The surface of the bacterial YlxR family protein covered by this nanobody was built mainly from helices and a short stretch of loop, with nonpolar side chains lying among charged ones. Everything said here about binding comes from computed structures and outcomes, with nothing measured.

Target sequence: MTGKHIPIRTCVGCRRRDAQERLVRIAVDQGRPVVDPMRKRPGRGAYVHADPVCATRAVRGRGLARGLRLGGAIPTDSQHLLLDQLMGEIAIESRRQ

Starting nanobody: QVQLVESGGGSVQAGGSLRLSCAASGSISSFFAVGWFRQAPGKEREGVAALFPEVDFAYYADSVKGRFTVSLDNAKNTVYLQMNSLKPEDTALYYCAALVERRPAILDVGSYDYWGQGTQVTVSA

Residues are numbered sequentially along each chain, without an antibody scheme. Every change was made in the nanobody, and each variant was compared with the working design, the best so far.

## Round 1: Arg102 and Ile106

R102W and I106N altered CDR3. Arg102 had formed a salt bridge with the target's Asp51 and a hydrogen bond to its Ala50 backbone; Ile106 had rested on its Ala91, also bonding backbone to backbone. The variant scored far below the starting design. No reliable binding arrangement emerged, perhaps because a charge pair and a nonpolar contact were removed together.

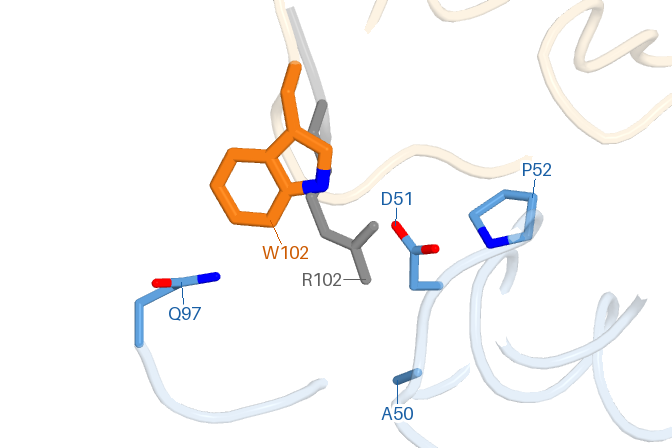
R102W laid onto the earlier pose near the target's Ala50 and Asp51, with the old side chain gray, the new one orange and target residues blue. Each close-up shows one of several predicted models, with close polar atoms joined by dashes; the description keeps to bonds found in a majority of the models.

## Round 2: Ile106

I106V shortened the side chain lying on the target's Ala91. The result was level with the working design. Valine kept that contact without the backbone bond, suggesting the bond mattered little.

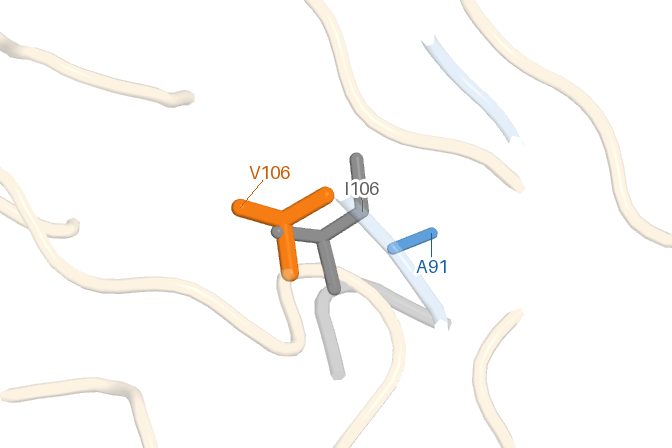
I106V beside the target's Ala91.

## Round 3: Ile106

I106L moved the branch point of the same residue at Ala91. It scored above the working design and was kept. The pose shifted: leucine reached the target's Met87, Ile90 and Ala91, and the nanobody's Glu54 gained a salt bridge with Arg57, although some CDR2 packing was lost. Branching farther from the backbone probably suited this nonpolar patch.

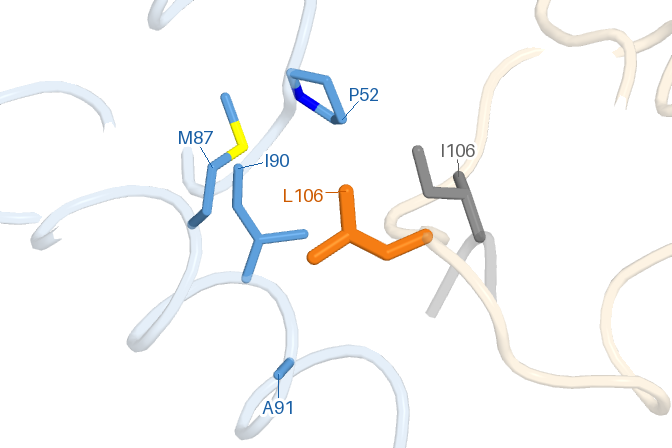
I106L with the target's Met87, Ile90 and Ala91, the old binder laid onto the new pose.

## Round 4: Arg102 and Leu106

R102S and L106I replaced the arginine paired with the target's Asp51 and the leucine on its Met87, Ile90 and Ala91. Together they scored below the working design. Serine only grazed Asp51, and isoleucine Ala91, so either loss could have contributed.

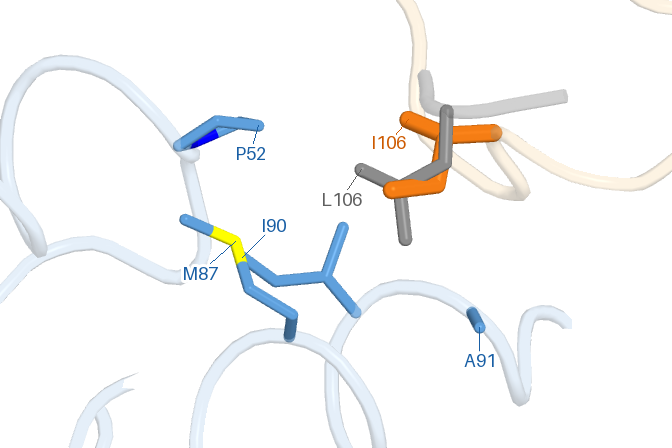
L106I near the target's Met87, Ile90 and Ala91.

## Round 5: Pro104 and Ala105

P104A and A105V changed a proline touching the target's Glu93 and an alanine skimming its Pro52, Ile90 and Ser94. The score was essentially unchanged. Ala104 met Asp51 instead and Val105 stayed peripheral, so modest side chains seemed tolerated here.

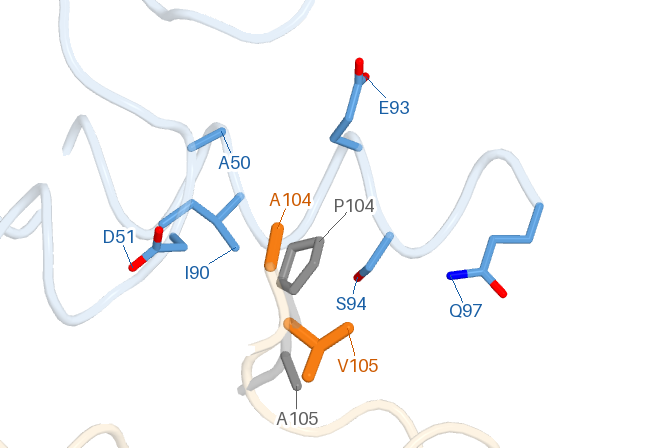
P104A and A105V near the target's Asp51, Ile90 and Glu93.

## Round 6: Pro104 and Ala105

P104W and A105W put tryptophans in place of the proline on Glu93 and the lightly engaged alanine. This pair scored far below the working design. Trp104 touched the target's Glu93 and Gln97, Trp105 made little contact, and the nanobody's Phe32 left Pro52. The added bulk may have disturbed the loop's fit.

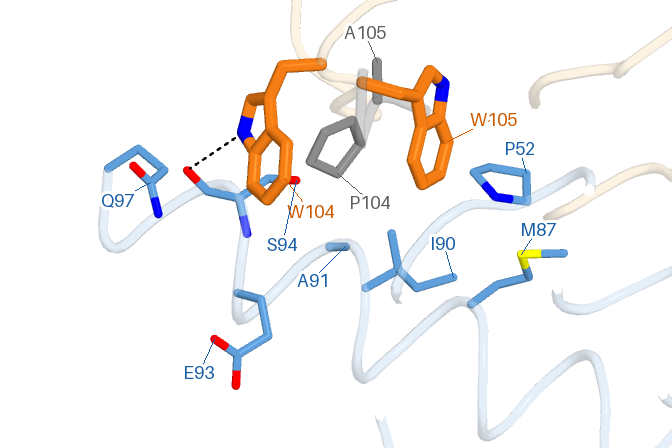
P104W and A105W near the target's Pro52, Glu93 and Gln97.

## Round 7: Arg102

R102T replaced the arginine that bridged to the target's Asp51 and lay against Val53. The score fell far below that of the working design. Threonine hardly reached Asp51, and the nanobody's Leu106 lost Met87 and Ile90. Arginine's length and charge probably helped seat the loop.

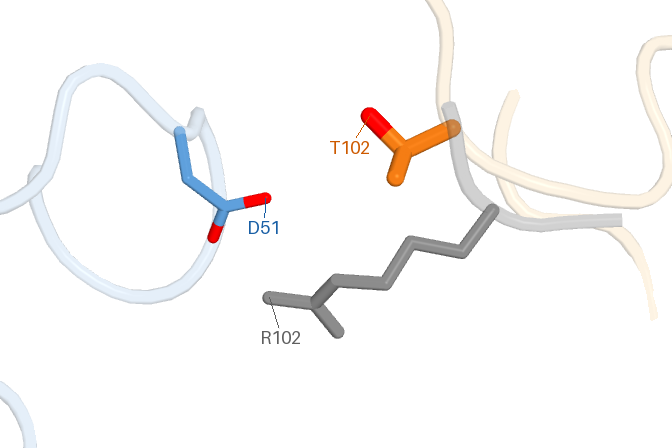
R102T beside the target's Asp51, the old binder laid onto the new pose.

## Round 8: Arg102

R102F substituted an aromatic ring for that same partner of Asp51 and Val53. It scored below the working design. The ring lay against the target's Asp51 but could not pair with its charge, suggesting that size alone was insufficient.

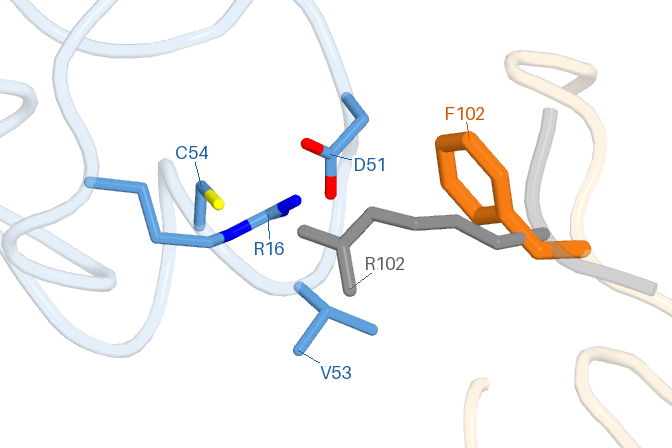
R102F near the target's Asp51 and Val53.

## Round 9: Phe32 and Pro104

F32Y added a hydroxyl to the CDR1 ring touching the target's Asp51, Pro52 and Val53, while P104V replaced the proline on Glu93. The variant scored above the working design, and both changes were carried forward. Tyr32 hydrogen-bonded to Asp51 and kept Val53; Val104 touched Glu93 and Ser94. A hydroxyl suits a carboxylate, but neither change was tested alone.

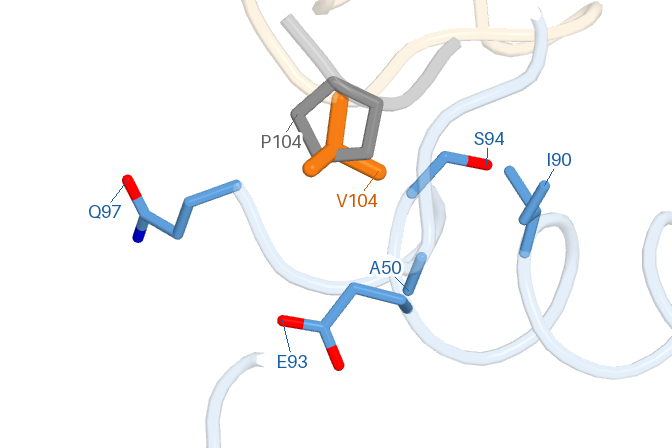
P104V near the target's Glu93 and Ser94.

## Round 10: Ala33 and Asp108

A33S changed a CDR1 residue without steady target contact, and D108K reversed the charge of a CDR3 residue hydrogen-bonded to the target's Ser94. Scoring above the working design, the pair was adopted. Ser33 remained unengaged, Lys108 bonded to the Ser94 backbone, and the nanobody's Val104 moved to Asp51. Lysine may have suited the carbonyls near the helix end, though its share of the gain was unknown.

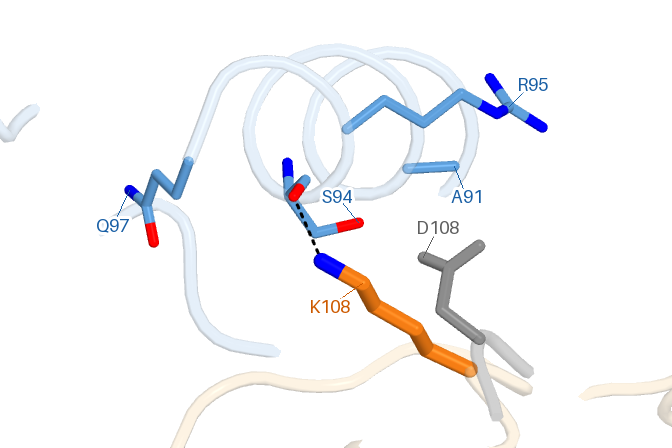
D108K near the target's Ser94 and Arg95.

## Round 11: Leu106

L106F enlarged the residue now lying on the target's Pro52, Met87, Ile90 and Ala91. It scored far below the working design. Phenylalanine kept only Pro52 and Ile90, and the nanobody's hydrogen bonds from Asp56 and Lys108 disappeared. The ring was probably too large for the site.

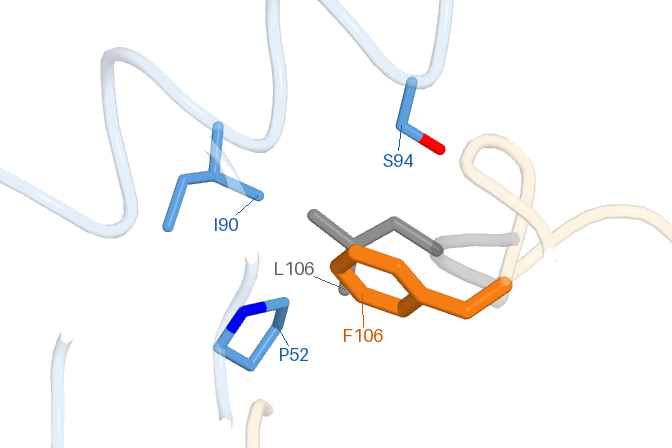
L106F with the target's Pro52, Ile90 and Ser94, the old binder laid onto the new pose.

## Round 12: Asp56

D56Y changed a CDR2 residue whose backbone hydrogen-bonded to the target's Arg60. Variant and working design scored about equally. Tyrosine merely brushed Arg60, so this position apparently contributed little.

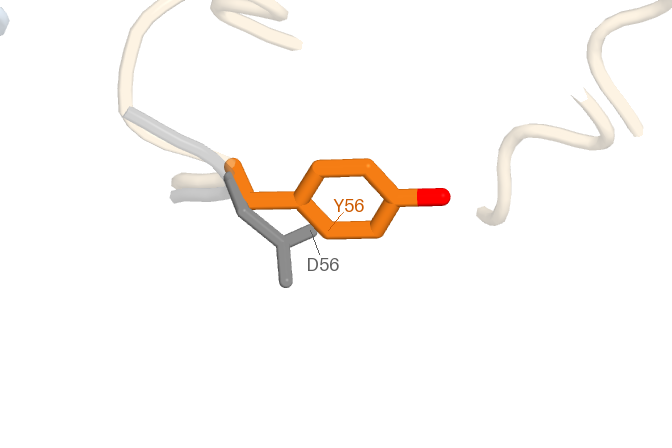
D56Y, with no target residue close enough to be drawn.

## Round 13: Tyr32 and Lys108

Y32L and K108H replaced the nanobody's hydrogen-bond donors to Asp51 and the Ser94 backbone. The combination scored far below the working design. Leu32 scarcely met the target's Val53, while His108 leaned on Ser94 and Arg95. Both original bonds were gone, a plausible joint cause.

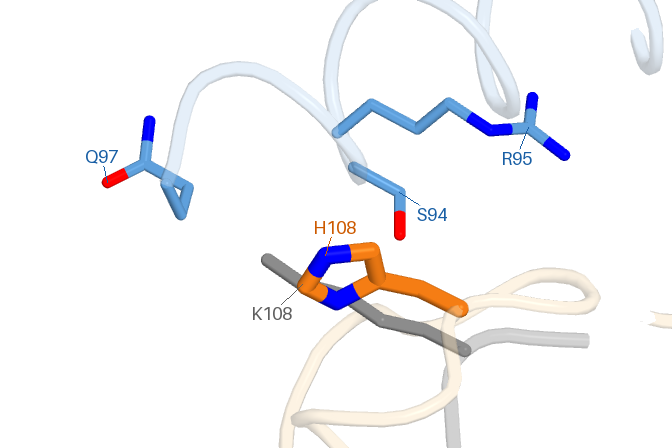
K108H near the target's Ser94 and Arg95.

## Round 14: Tyr32 and Phe57

Y32I replaced the tyrosine on the target's Asp51 and Val53, and F57Y added a hydroxyl to the CDR2 ring on its Thr56, Leu83 and Met87. The score came in below the working design's. Tyr57 kept those partners, but Ile32 had no steady contact and the nanobody's Arg102 lost its salt bridge. Position 32 was thus the likelier cause.

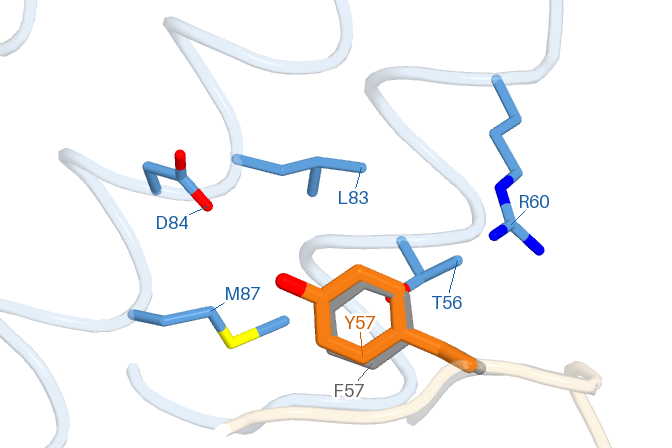
F57Y near the target's Thr56, Leu83 and Met87.

## Round 15: Leu106

L106G removed the side chain resting on the target's Pro52, Met87, Ile90 and Ala91. Glycine scored far below leucine. It made no steady contact and the pose shifted, consistent with leucine serving as an anchor.

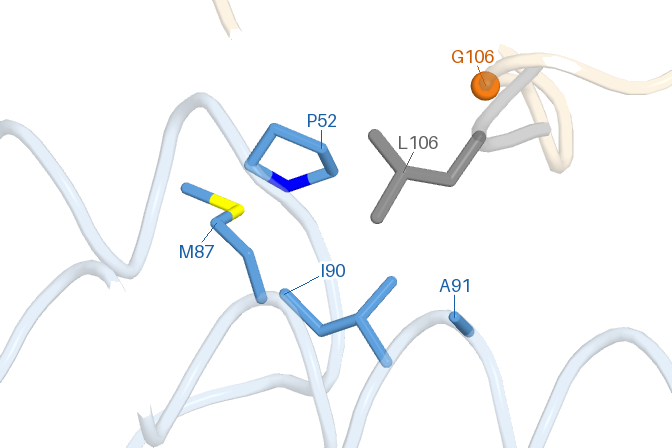
L106G near the target's Pro52, Met87, Ile90 and Ala91.

## Round 16: Leu106

L106T offered the same nonpolar patch a shorter, polar residue. This variant scored far below the working design. Threonine only skirted the target's Ile90, Ala91 and Ser94, probably lacking both reach and nonpolar surface.

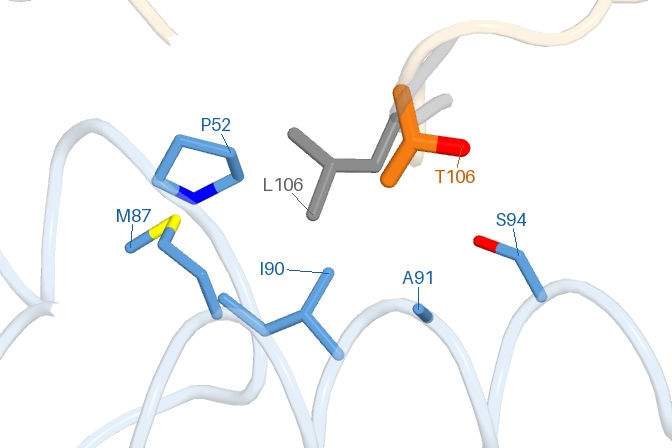
L106T near the target's Ile90, Ala91 and Ser94.

## Round 17: Val55 and Leu106

V55I lengthened a CDR2 residue that touched the target's Val53, Thr56 and Arg57 and bonded through its backbone to Arg60; L106F again replaced the leucine on the Met87 patch. The outcome was a score far below the working design's. In a shifted pose, Ile55 gained Pro52 but lost both arginines, and Phe106 missed Met87 and Ala91. Since L106F alone had fared similarly, the effect of V55I remained unclear.

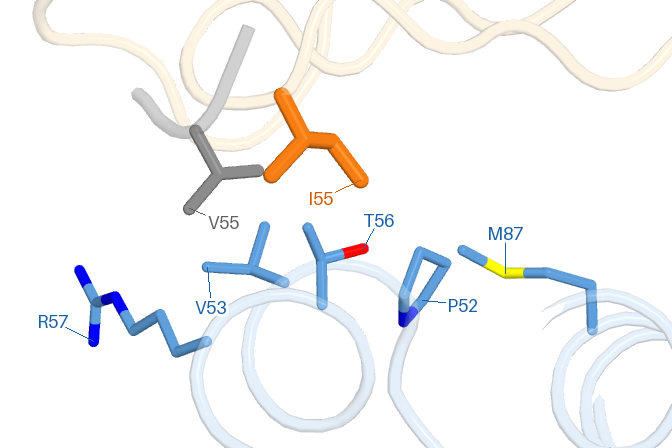
V55I near the target's Pro52, Val53, Thr56 and Arg57.

## Round 18: Val104 and Leu106

V104K replaced the valine on the target's Ala50 and Asp51, with L106F again exchanging the leucine on the Met87 patch. They scored far below the working design. Lys104 bonded through its backbone to the target's Ser94, the nanobody's Lys108 lost its bond there, and Phe106 held only Pro52 and Ile90. The phenylalanine could have explained the drop by itself.

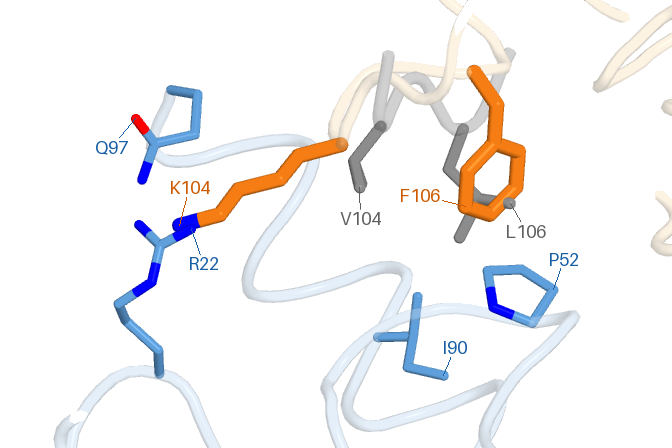
L106F and V104K near the target's Pro52, Ile90 and Gln97, the old binder laid onto the new pose.

## The resulting design

The best design came from round 10 and carried F32Y, A33S, P104V, I106L and D108K. It scored far above the start, with a confidently predicted interface.

Final nanobody: QVQLVESGGGSVQAGGSLRLSCAASGSISSFYSVGWFRQAPGKEREGVAALFPEVDFAYYADSVKGRFTVSLDNAKNTVYLQMNSLKPEDTALYYCAALVERRVALLKVGSYDYWGQGTQVTVSA

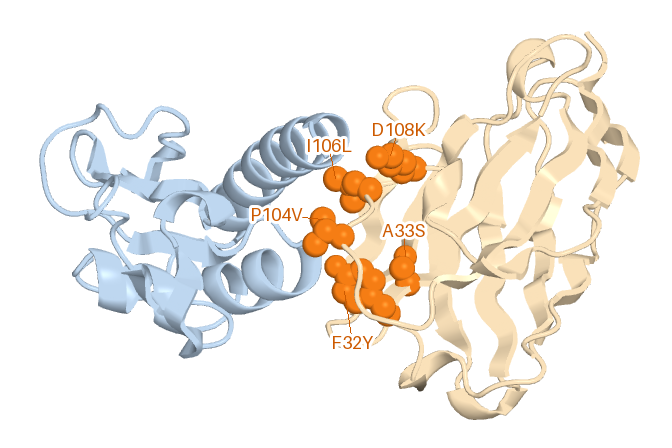
The final complex, with the target pale blue, the binder pale orange and side chains that differ from the start as orange spheres.

## What the target wanted

The predictions favored leucine at nanobody position 106, filling the nonpolar patch of the target's Pro52, Met87, Ile90 and Ala91. Around the target's Asp51, they favored a long, positive side chain at 102 and an aromatic hydrogen-bond donor at 32, arginine and tyrosine respectively. Valine at 104 and lysine at 108, the latter reaching the Ser94 backbone, were also favored, though, like Tyr32, only tested in combinations.

CDR2 supplied the rest of the modelled interface. Its Phe52, Val55, Phe57 and Tyr59 covered the target's surface from Pro52 and Val53 across to Met87, and its Glu54 paired with Arg57, although their individual importance was not established.

The predictions argued against aromatic, very small or polar residues at 106, uncharged replacements at 102, and paired tryptophans at 104 and 105. Aliphatic residues at 32 also appeared unfavorable, although each came with another change.